Side-chain substitutions in a nanobody designed against an EVE domain-containing protein

The site on this EVE domain-containing protein from a Dehalococcoidia bacterium posed a problem of mixed chemistry. Aliphatic side chains lay among acidic and basic ones, spread over helix, strands and loops, so a binder had to cover nonpolar surface while finding partners for the polar groups beside it.

Target sequence: MPRNYWMMITNLENFRVTRDLGFTVQGLNAHLQRKAQRIEPGDRILYYIGGKRYFAATATATSRYAEDPAPVWKKEGNNSPWAFKVNIQSQYILDENEFIDACQLAPRLEYVRKWAPEDWYIAFAQSKLHLLPKKDFMLIEEEIRKIRANGNGTKRRPKSHGAHRRRTGQPSG

Starting nanobody sequence: EVQLVESGGGVVQPGGSLRLSCVASRINVSDRATAWYRQTPGNQRDWLATIFLSGSTKYADSVKGRFTVSRDNAKNTVYLQMNSLRPEDTALYYCRDAPARYWGQGTLVTVSS

Co-folded model of the target and the binder:
Amino acid sequence: MPRNYWMMITNLENFRVTRDLGFTVQGLNAHLQRKAQRIEPGDRILYYIGGKRYFAATATATSRYAEDPAPVWKKEGNNSPWAFKVNIQSQYILDENEFIDACQLAPRLEYVRKWAPEDWYIAFAQSKLHLLPKKDFMLIEEEIRKIRANGNGTKRRPKSHGAHRRRTGQPSG
Amino acid sequence: EVQLVESGGGVVQPGGSLRLSCVASRINVSDRATAWYRQTPGNQRDWLATIFLSGSTKYADSVKGRFTVSRDNAKNTVYLQMNSLRPEDTALYYCRDAPARYWGQGTLVTVSS
């Protein structure tokens, strides 16, 4: 089956919930059922933070959708319940200070190239879950990978602040 | 595929307490959230509680204040402490790290006099 490339529009609060779950599962609202039915294992998912216009993470679906009404995500404006879940595996997760300004990449994306800059938000936020061209997904994911590689490329360090860690050979930047 | 095993079920009187264990293998409980569910015959599984990576917890209204979920990373185990048990808590209990097709065997809790 051809692989689909999805954009998932979320808010920062619910992105943090997905991260705090371990990026192993993503909830879908009940009225997304028809789109949820189209997700197949191997499909790719790009996380977009609405309102802020950030690209934040990429993942891969590892299951079809299933009913699981556990209400771990916060309700959004339409009050539609979080009726469905899809198992996922993350590829890259940016720290919040690393999120990519979508306007920074927009001129390079086929998805929005013919839109005026003041209208890019319409294309990015057309629905909570929608398809992207493969080329655009791959372009955005490569930029995410580069940022993660830079953040991890100094290597001798976890990025976590909560650890009282020994760093041997601690690098200057 | 099943990497979480429940135990600790049994028969207990109303008002009693019981602690269930969810022992993980091949995965670390520190790397993902764990949730507890229960099921009675002929009914869908009900979500009860989740413990997140951060240690934050969330509970269904039906068990809030009576059940407590906790995690011991050194033993790779998640616990469900059930207090003030009622006959309607009689069920097969499951722990899971994510929604999946296969639920495992569960552990049976019977609350009766």

Residues were numbered sequentially along each chain, without an antibody numbering scheme. All structures and effects came from computation, and none was measured experimentally.

In the starting model, nanobody CDR2 lay against the target helix around D20 and L21, with CDR1 alongside. Framework residues Y37 and W47 met the target loop at D68, A70 and P71, while CDR3 reached the strand residues V25, K85 and N87. This design served as the first lead, and each variant was compared with the current lead. All substitutions were in the nanobody.

The variant S54T/D97T was predicted to be very harmful. S54 in CDR2 had hydrogen-bonded to target D20, including through its backbone, whereas D97 in CDR3 had only grazed target T24. The variant could not be placed reliably on the target. Threonine retains a hydroxyl, but its extra methyl may have crowded position 54, although D97T could also have been responsible.

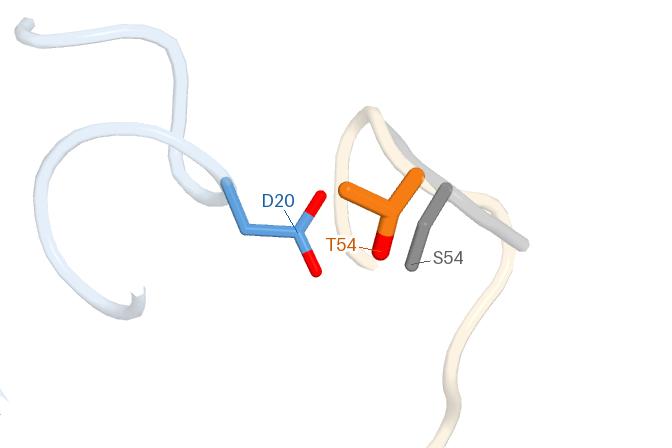
S54T beside target D20, overlaid on the earlier design's pose, with the old side chain gray, the new one orange and target residues blue. Here and below, any dashes link polar atoms that lie close in one sampled model; a bond that most other predictions lack is treated as absent in the text.

Predicted affinity was lower for L53R/A98I. In CDR2, arginine preserved the backbone-to-backbone hydrogen bond of L53 with target D20, but lost a further bond to D20 and the packing against L21. In CDR3, I98 packed against target V25 and made a backbone hydrogen bond to K85, improving on the glancing contacts of alanine. Nanobody R96 gained a salt bridge to target D68, but the hydrogen bonds from A33 to target L21 and from Y37 to D68 disappeared. The losses apparently outweighed the gains.

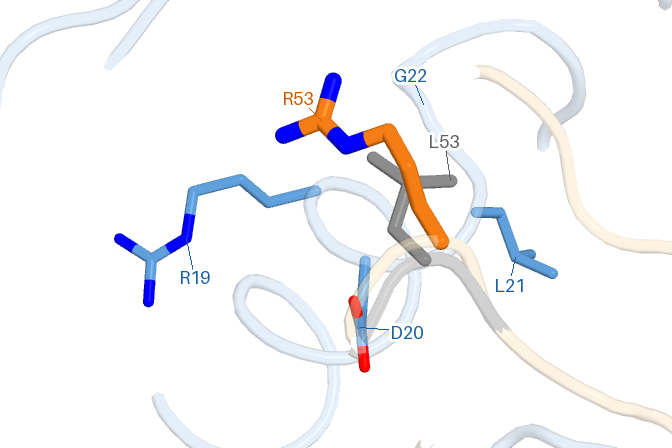
L53R with target R19, D20, L21 and G22.

F52S/S54G was expected to be a much weaker binder. The CDR2 ring of F52 had rested on target D20, L21 and V72, spanning helix and loop. Serine could cover little of that surface, and glycine removed the hydroxyl beside D20. Either loss could explain why no dependable complex was modelled.

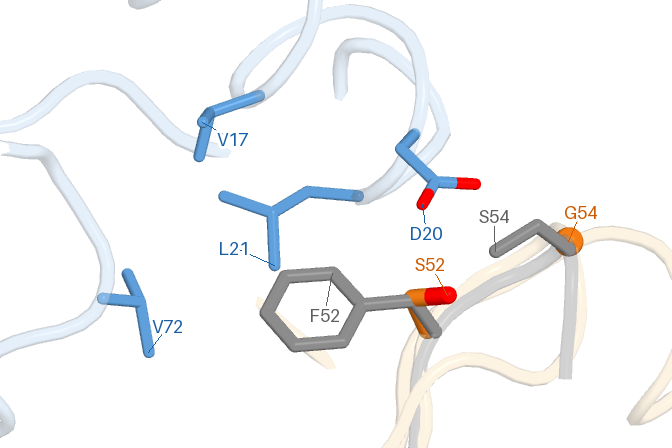
F52S and S54G on the earlier design's pose, with target V17, D20, L21 and V72.

For A33Y/L53N, predicted affinity fell sharply. A33 in CDR1 had packed against target L21 and formed a main-chain hydrogen bond with it, a close approach that probably left little room for tyrosine. Asparagine also put a polar amide where L53 had covered target D20, L21 and G22. The binding arrangement became uncertain.

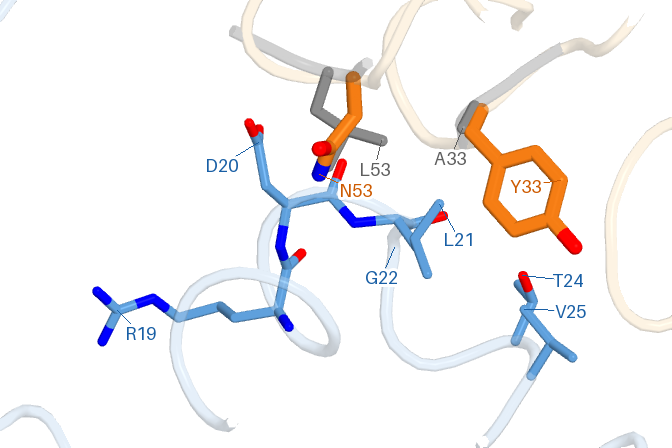
A33Y and L53N on the earlier design's pose, with target R19 to G22, T24 and V25.

D31L/T50R was predicted to do considerable harm. D31 in CDR1 had only brushed target G22, and T50 in CDR2 had lain at the edge of L21 and V72, so little direct contact was at stake. The variant nevertheless had no reliable placement, perhaps because a long, charged arginine was hard to accommodate beside those aliphatic residues.

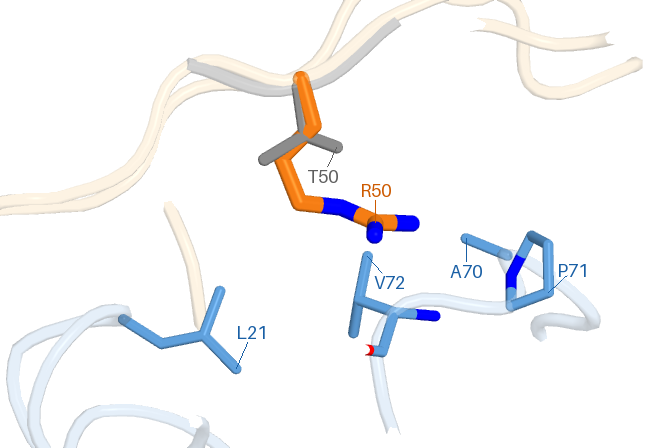
T50R on the earlier design's pose, with target L21, A70, P71 and V72.

Predicted affinity was far lower with F52Y/S54P. Tyrosine kept the ring but added a hydroxyl near the nonpolar target residues L21 and V72. Proline removed both the hydroxyl and the backbone NH from position 54, plausibly disrupting hydrogen bonding to target D20. No trustworthy new contacts were available to separate these effects.

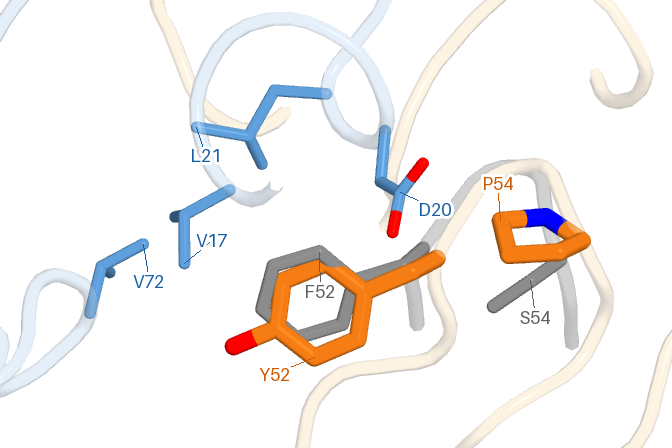
F52Y and S54P with target V17, D20, L21 and V72.

The variant T34S/A100G was predicted to be helpful and became the current lead. Position 34 in CDR1 made no persistent target contact before or after, and glycine in CDR3 gave up the marginal contact of A100 with target N87. Elsewhere, nanobody K58 gained packing against target V72 and P99 against T24, while L53 lost its packing on G22 and a hydrogen bond to D20. The smaller side chains may have let the loops settle differently, but the contacts did not clearly explain the gain.

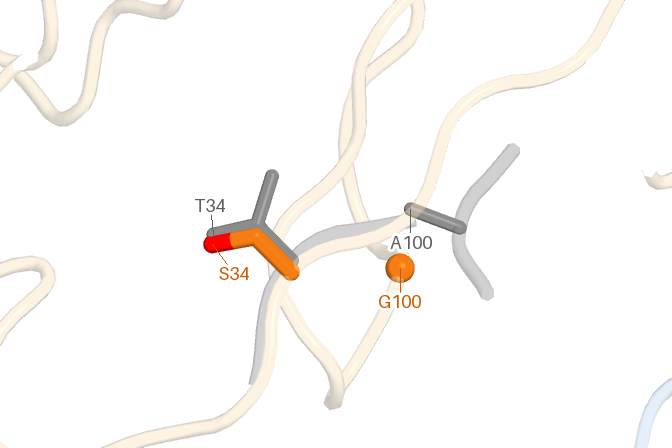
A100G and T34S, with the old binder overlaid on the new pose and no target residue near enough to draw.

On this background, L53N/R101N was expected to bind far more weakly. L53 had still packed against target D20 and bonded to its backbone, whereas R101 in CDR3 had scarcely reached target N87. As in the earlier variant containing L53N, the complex could not be modelled with confidence. This suggested that asparagine suited position 53 poorly, though it was never tested alone.

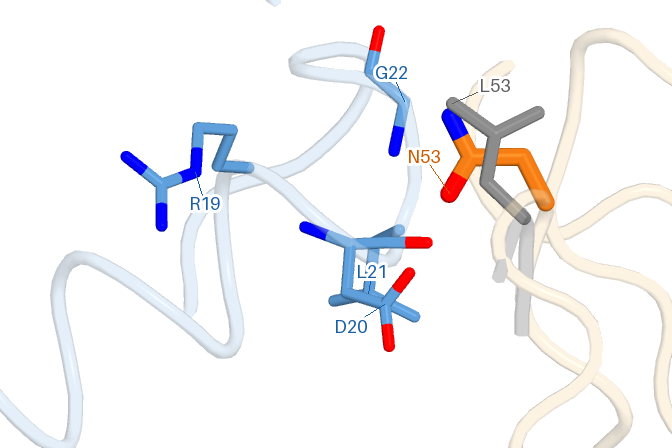
L53N on the earlier design's pose, with target R19, D20, L21 and G22.

A33V/R96E was predicted to be strongly harmful. In the current lead, R96 in CDR3 formed a salt bridge with target D68, which glutamate would replace with a pairing of like charges. Valine also added branching where A33 fitted closely against target L21. Repulsion, crowding or both may have left the variant without a well-defined placement.

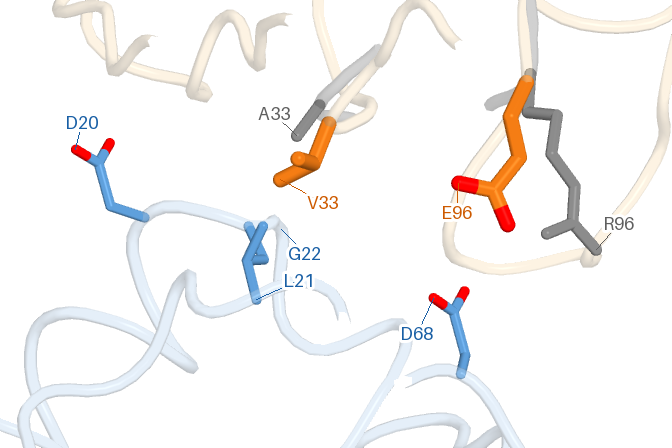
A33V and R96E on the earlier design's pose, with target D20, L21, G22 and D68.

A large drop in predicted affinity accompanied F52Y/P99R. The tyrosine hydroxyl was again introduced near target L21 and V72. P99 in CDR3 had packed against target T24 and made a backbone hydrogen bond to N87, and arginine brought bulk and positive charge to a region near target K85. The modelled complex was too uncertain to show which mattered more.

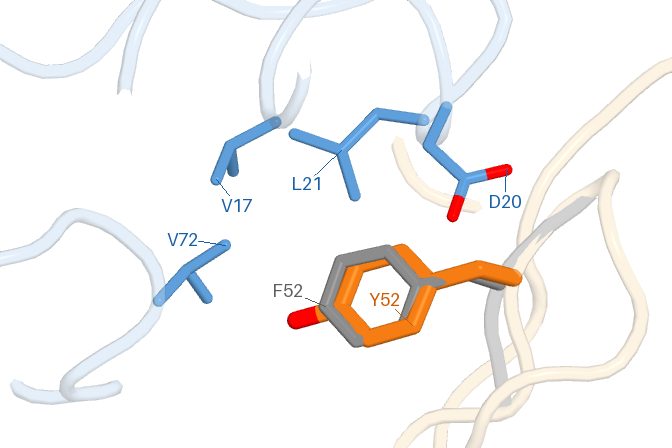
F52Y with target V17, D20, L21 and V72.

Predicted affinity was higher for R32I/S56R, and both substitutions were carried forward. In CDR2, S56 had hardly reached target D20, whereas the longer arginine formed a salt bridge with it. In CDR1, I32 gave up the faint contacts of R32 with target L21 and T24. Nanobody L53 regained packing on target G22 and P99 added a backbone hydrogen bond to K85, although A33 lost its main-chain bond to L21 and R96 came near the like-charged K85. The salt bridge was a plausible contributor, but its effect was not isolated.

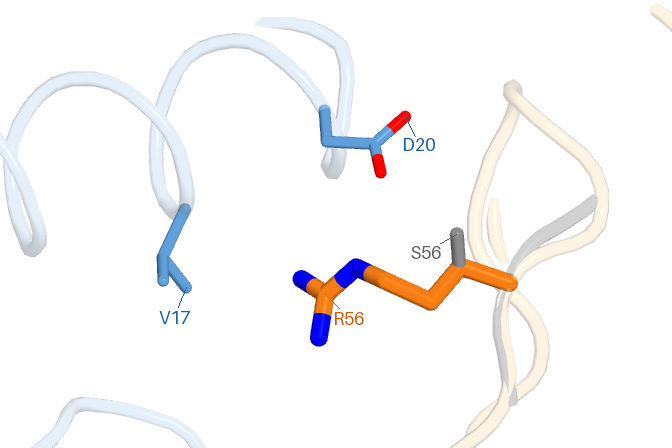
S56R with target V17 and D20.

A33W/F52V was expected to be a far weaker binder than the current lead. It placed a large indole where A33 had packed against target L21, and shortened the side chain that had covered target D20, L21 and V72. No convincing complex emerged, suggesting that bulk could not simply be moved from position 52 to position 33.

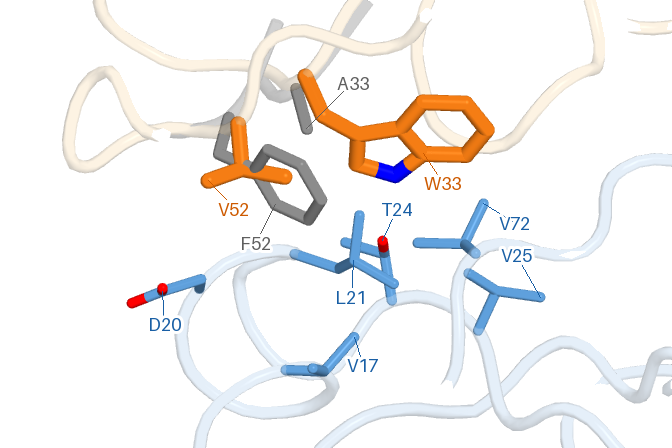
F52V and A33W with target V17, D20, L21, T24, V25 and V72.

With A33Y/R56W, predicted affinity was again much lower. Tryptophan could not reproduce the salt bridge from R56 to target D20, and tyrosine enlarged the small residue facing target L21. As with every earlier variant that enlarged A33, the placement was unreliable, consistent with limited space there.

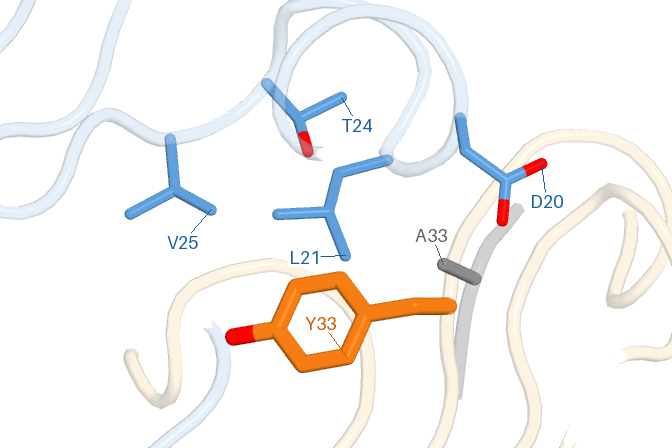
A33Y with target D20, L21, T24 and V25.

R56K/P99A was predicted to be helpful and replaced the current lead. Lysine kept the positive charge but only skimmed target D20, losing the salt bridge. A99 retained the packing against target T24 and the backbone hydrogen bond to N87, but not the bond to K85. These losses did not explain the improvement. Freeing CDR3 from the constraint of proline may have helped, and the salt bridge at position 56 was evidently dispensable in this model.

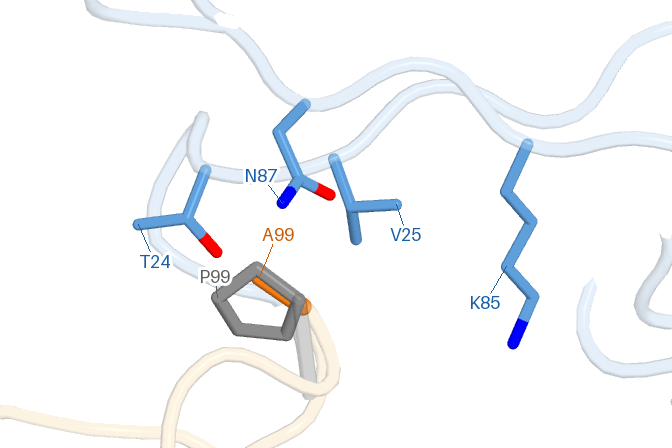
P99A with target T24, V25, K85 and N87.

K58W/A99H was expected to be a much weaker binder. K58 in CDR2 had hydrogen-bonded to the backbone of target P71 and V72 and packed against V72, a combination that rigid tryptophan would be unlikely to reproduce. Histidine added bulk where A99 met target T24 and N87. Either change could have prevented a dependable placement.

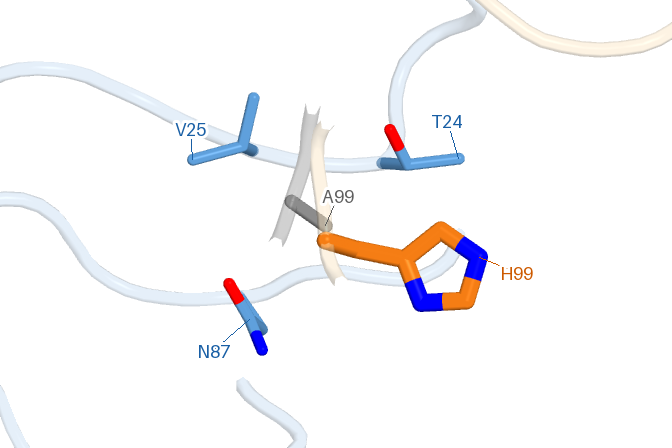
A99H on the earlier design's pose, with target T24, V25 and N87.

The best design overall carried R32I/T34S/S56K/P99A/A100G relative to the start. Its interface was modelled with confidence, and its predicted affinity was far higher than that of the starting nanobody.

Final sequence: EVQLVESGGGVVQPGGSLRLSCVASRINVSDIASAWYRQTPGNQRDWLATIFLSGKTKYADSVKGRFTVSRDNAKNTVYLQMNSLRPEDTALYYCRDAAGRYWGQGTLVTVSS

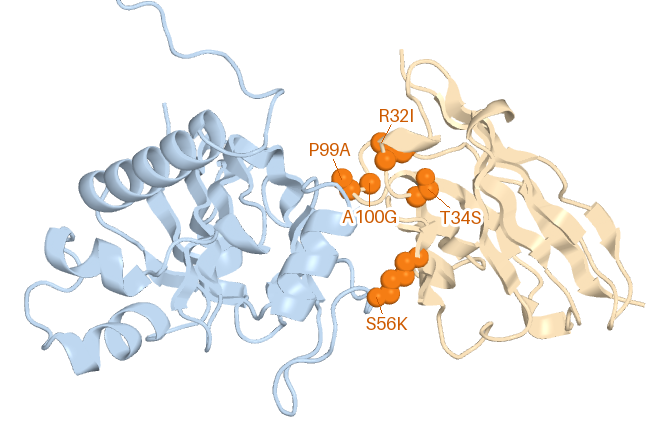
The final complex, with the target pale blue, the nanobody pale orange and side chains differing from the start as orange spheres.

Taken together, the predictions favored a binder anchored by CDR2. That meant phenylalanine at 52 over target V17, D20, L21 and V72, leucine at 53 against D20 to G22, and serine at 54, with both L53 and S54 hydrogen-bonding to D20. The target loop was best served by a lysine at 58 reaching the backbone of P71 and V72, the aromatic W47 over A70 to V72, and Y37 and R96 pairing with D68. Small side chains were favored at 33, facing target L21, and at 99, facing T24 and N87. A basic residue at 56 was compatible with improvement, without needing a salt bridge.

The predictions argued against enlarging positions 33 or 99, replacing F52 or S54, making position 53 polar, placing arginine at 50 or tryptophan at 56 or 58, and setting an acid opposite target D68. Because substitutions were always paired, these preferences remained inferences, best supported where several variants agreed. The predicted gains came from changes around the edge of the interface and in CDR3, with the central CDR2 side chains left intact.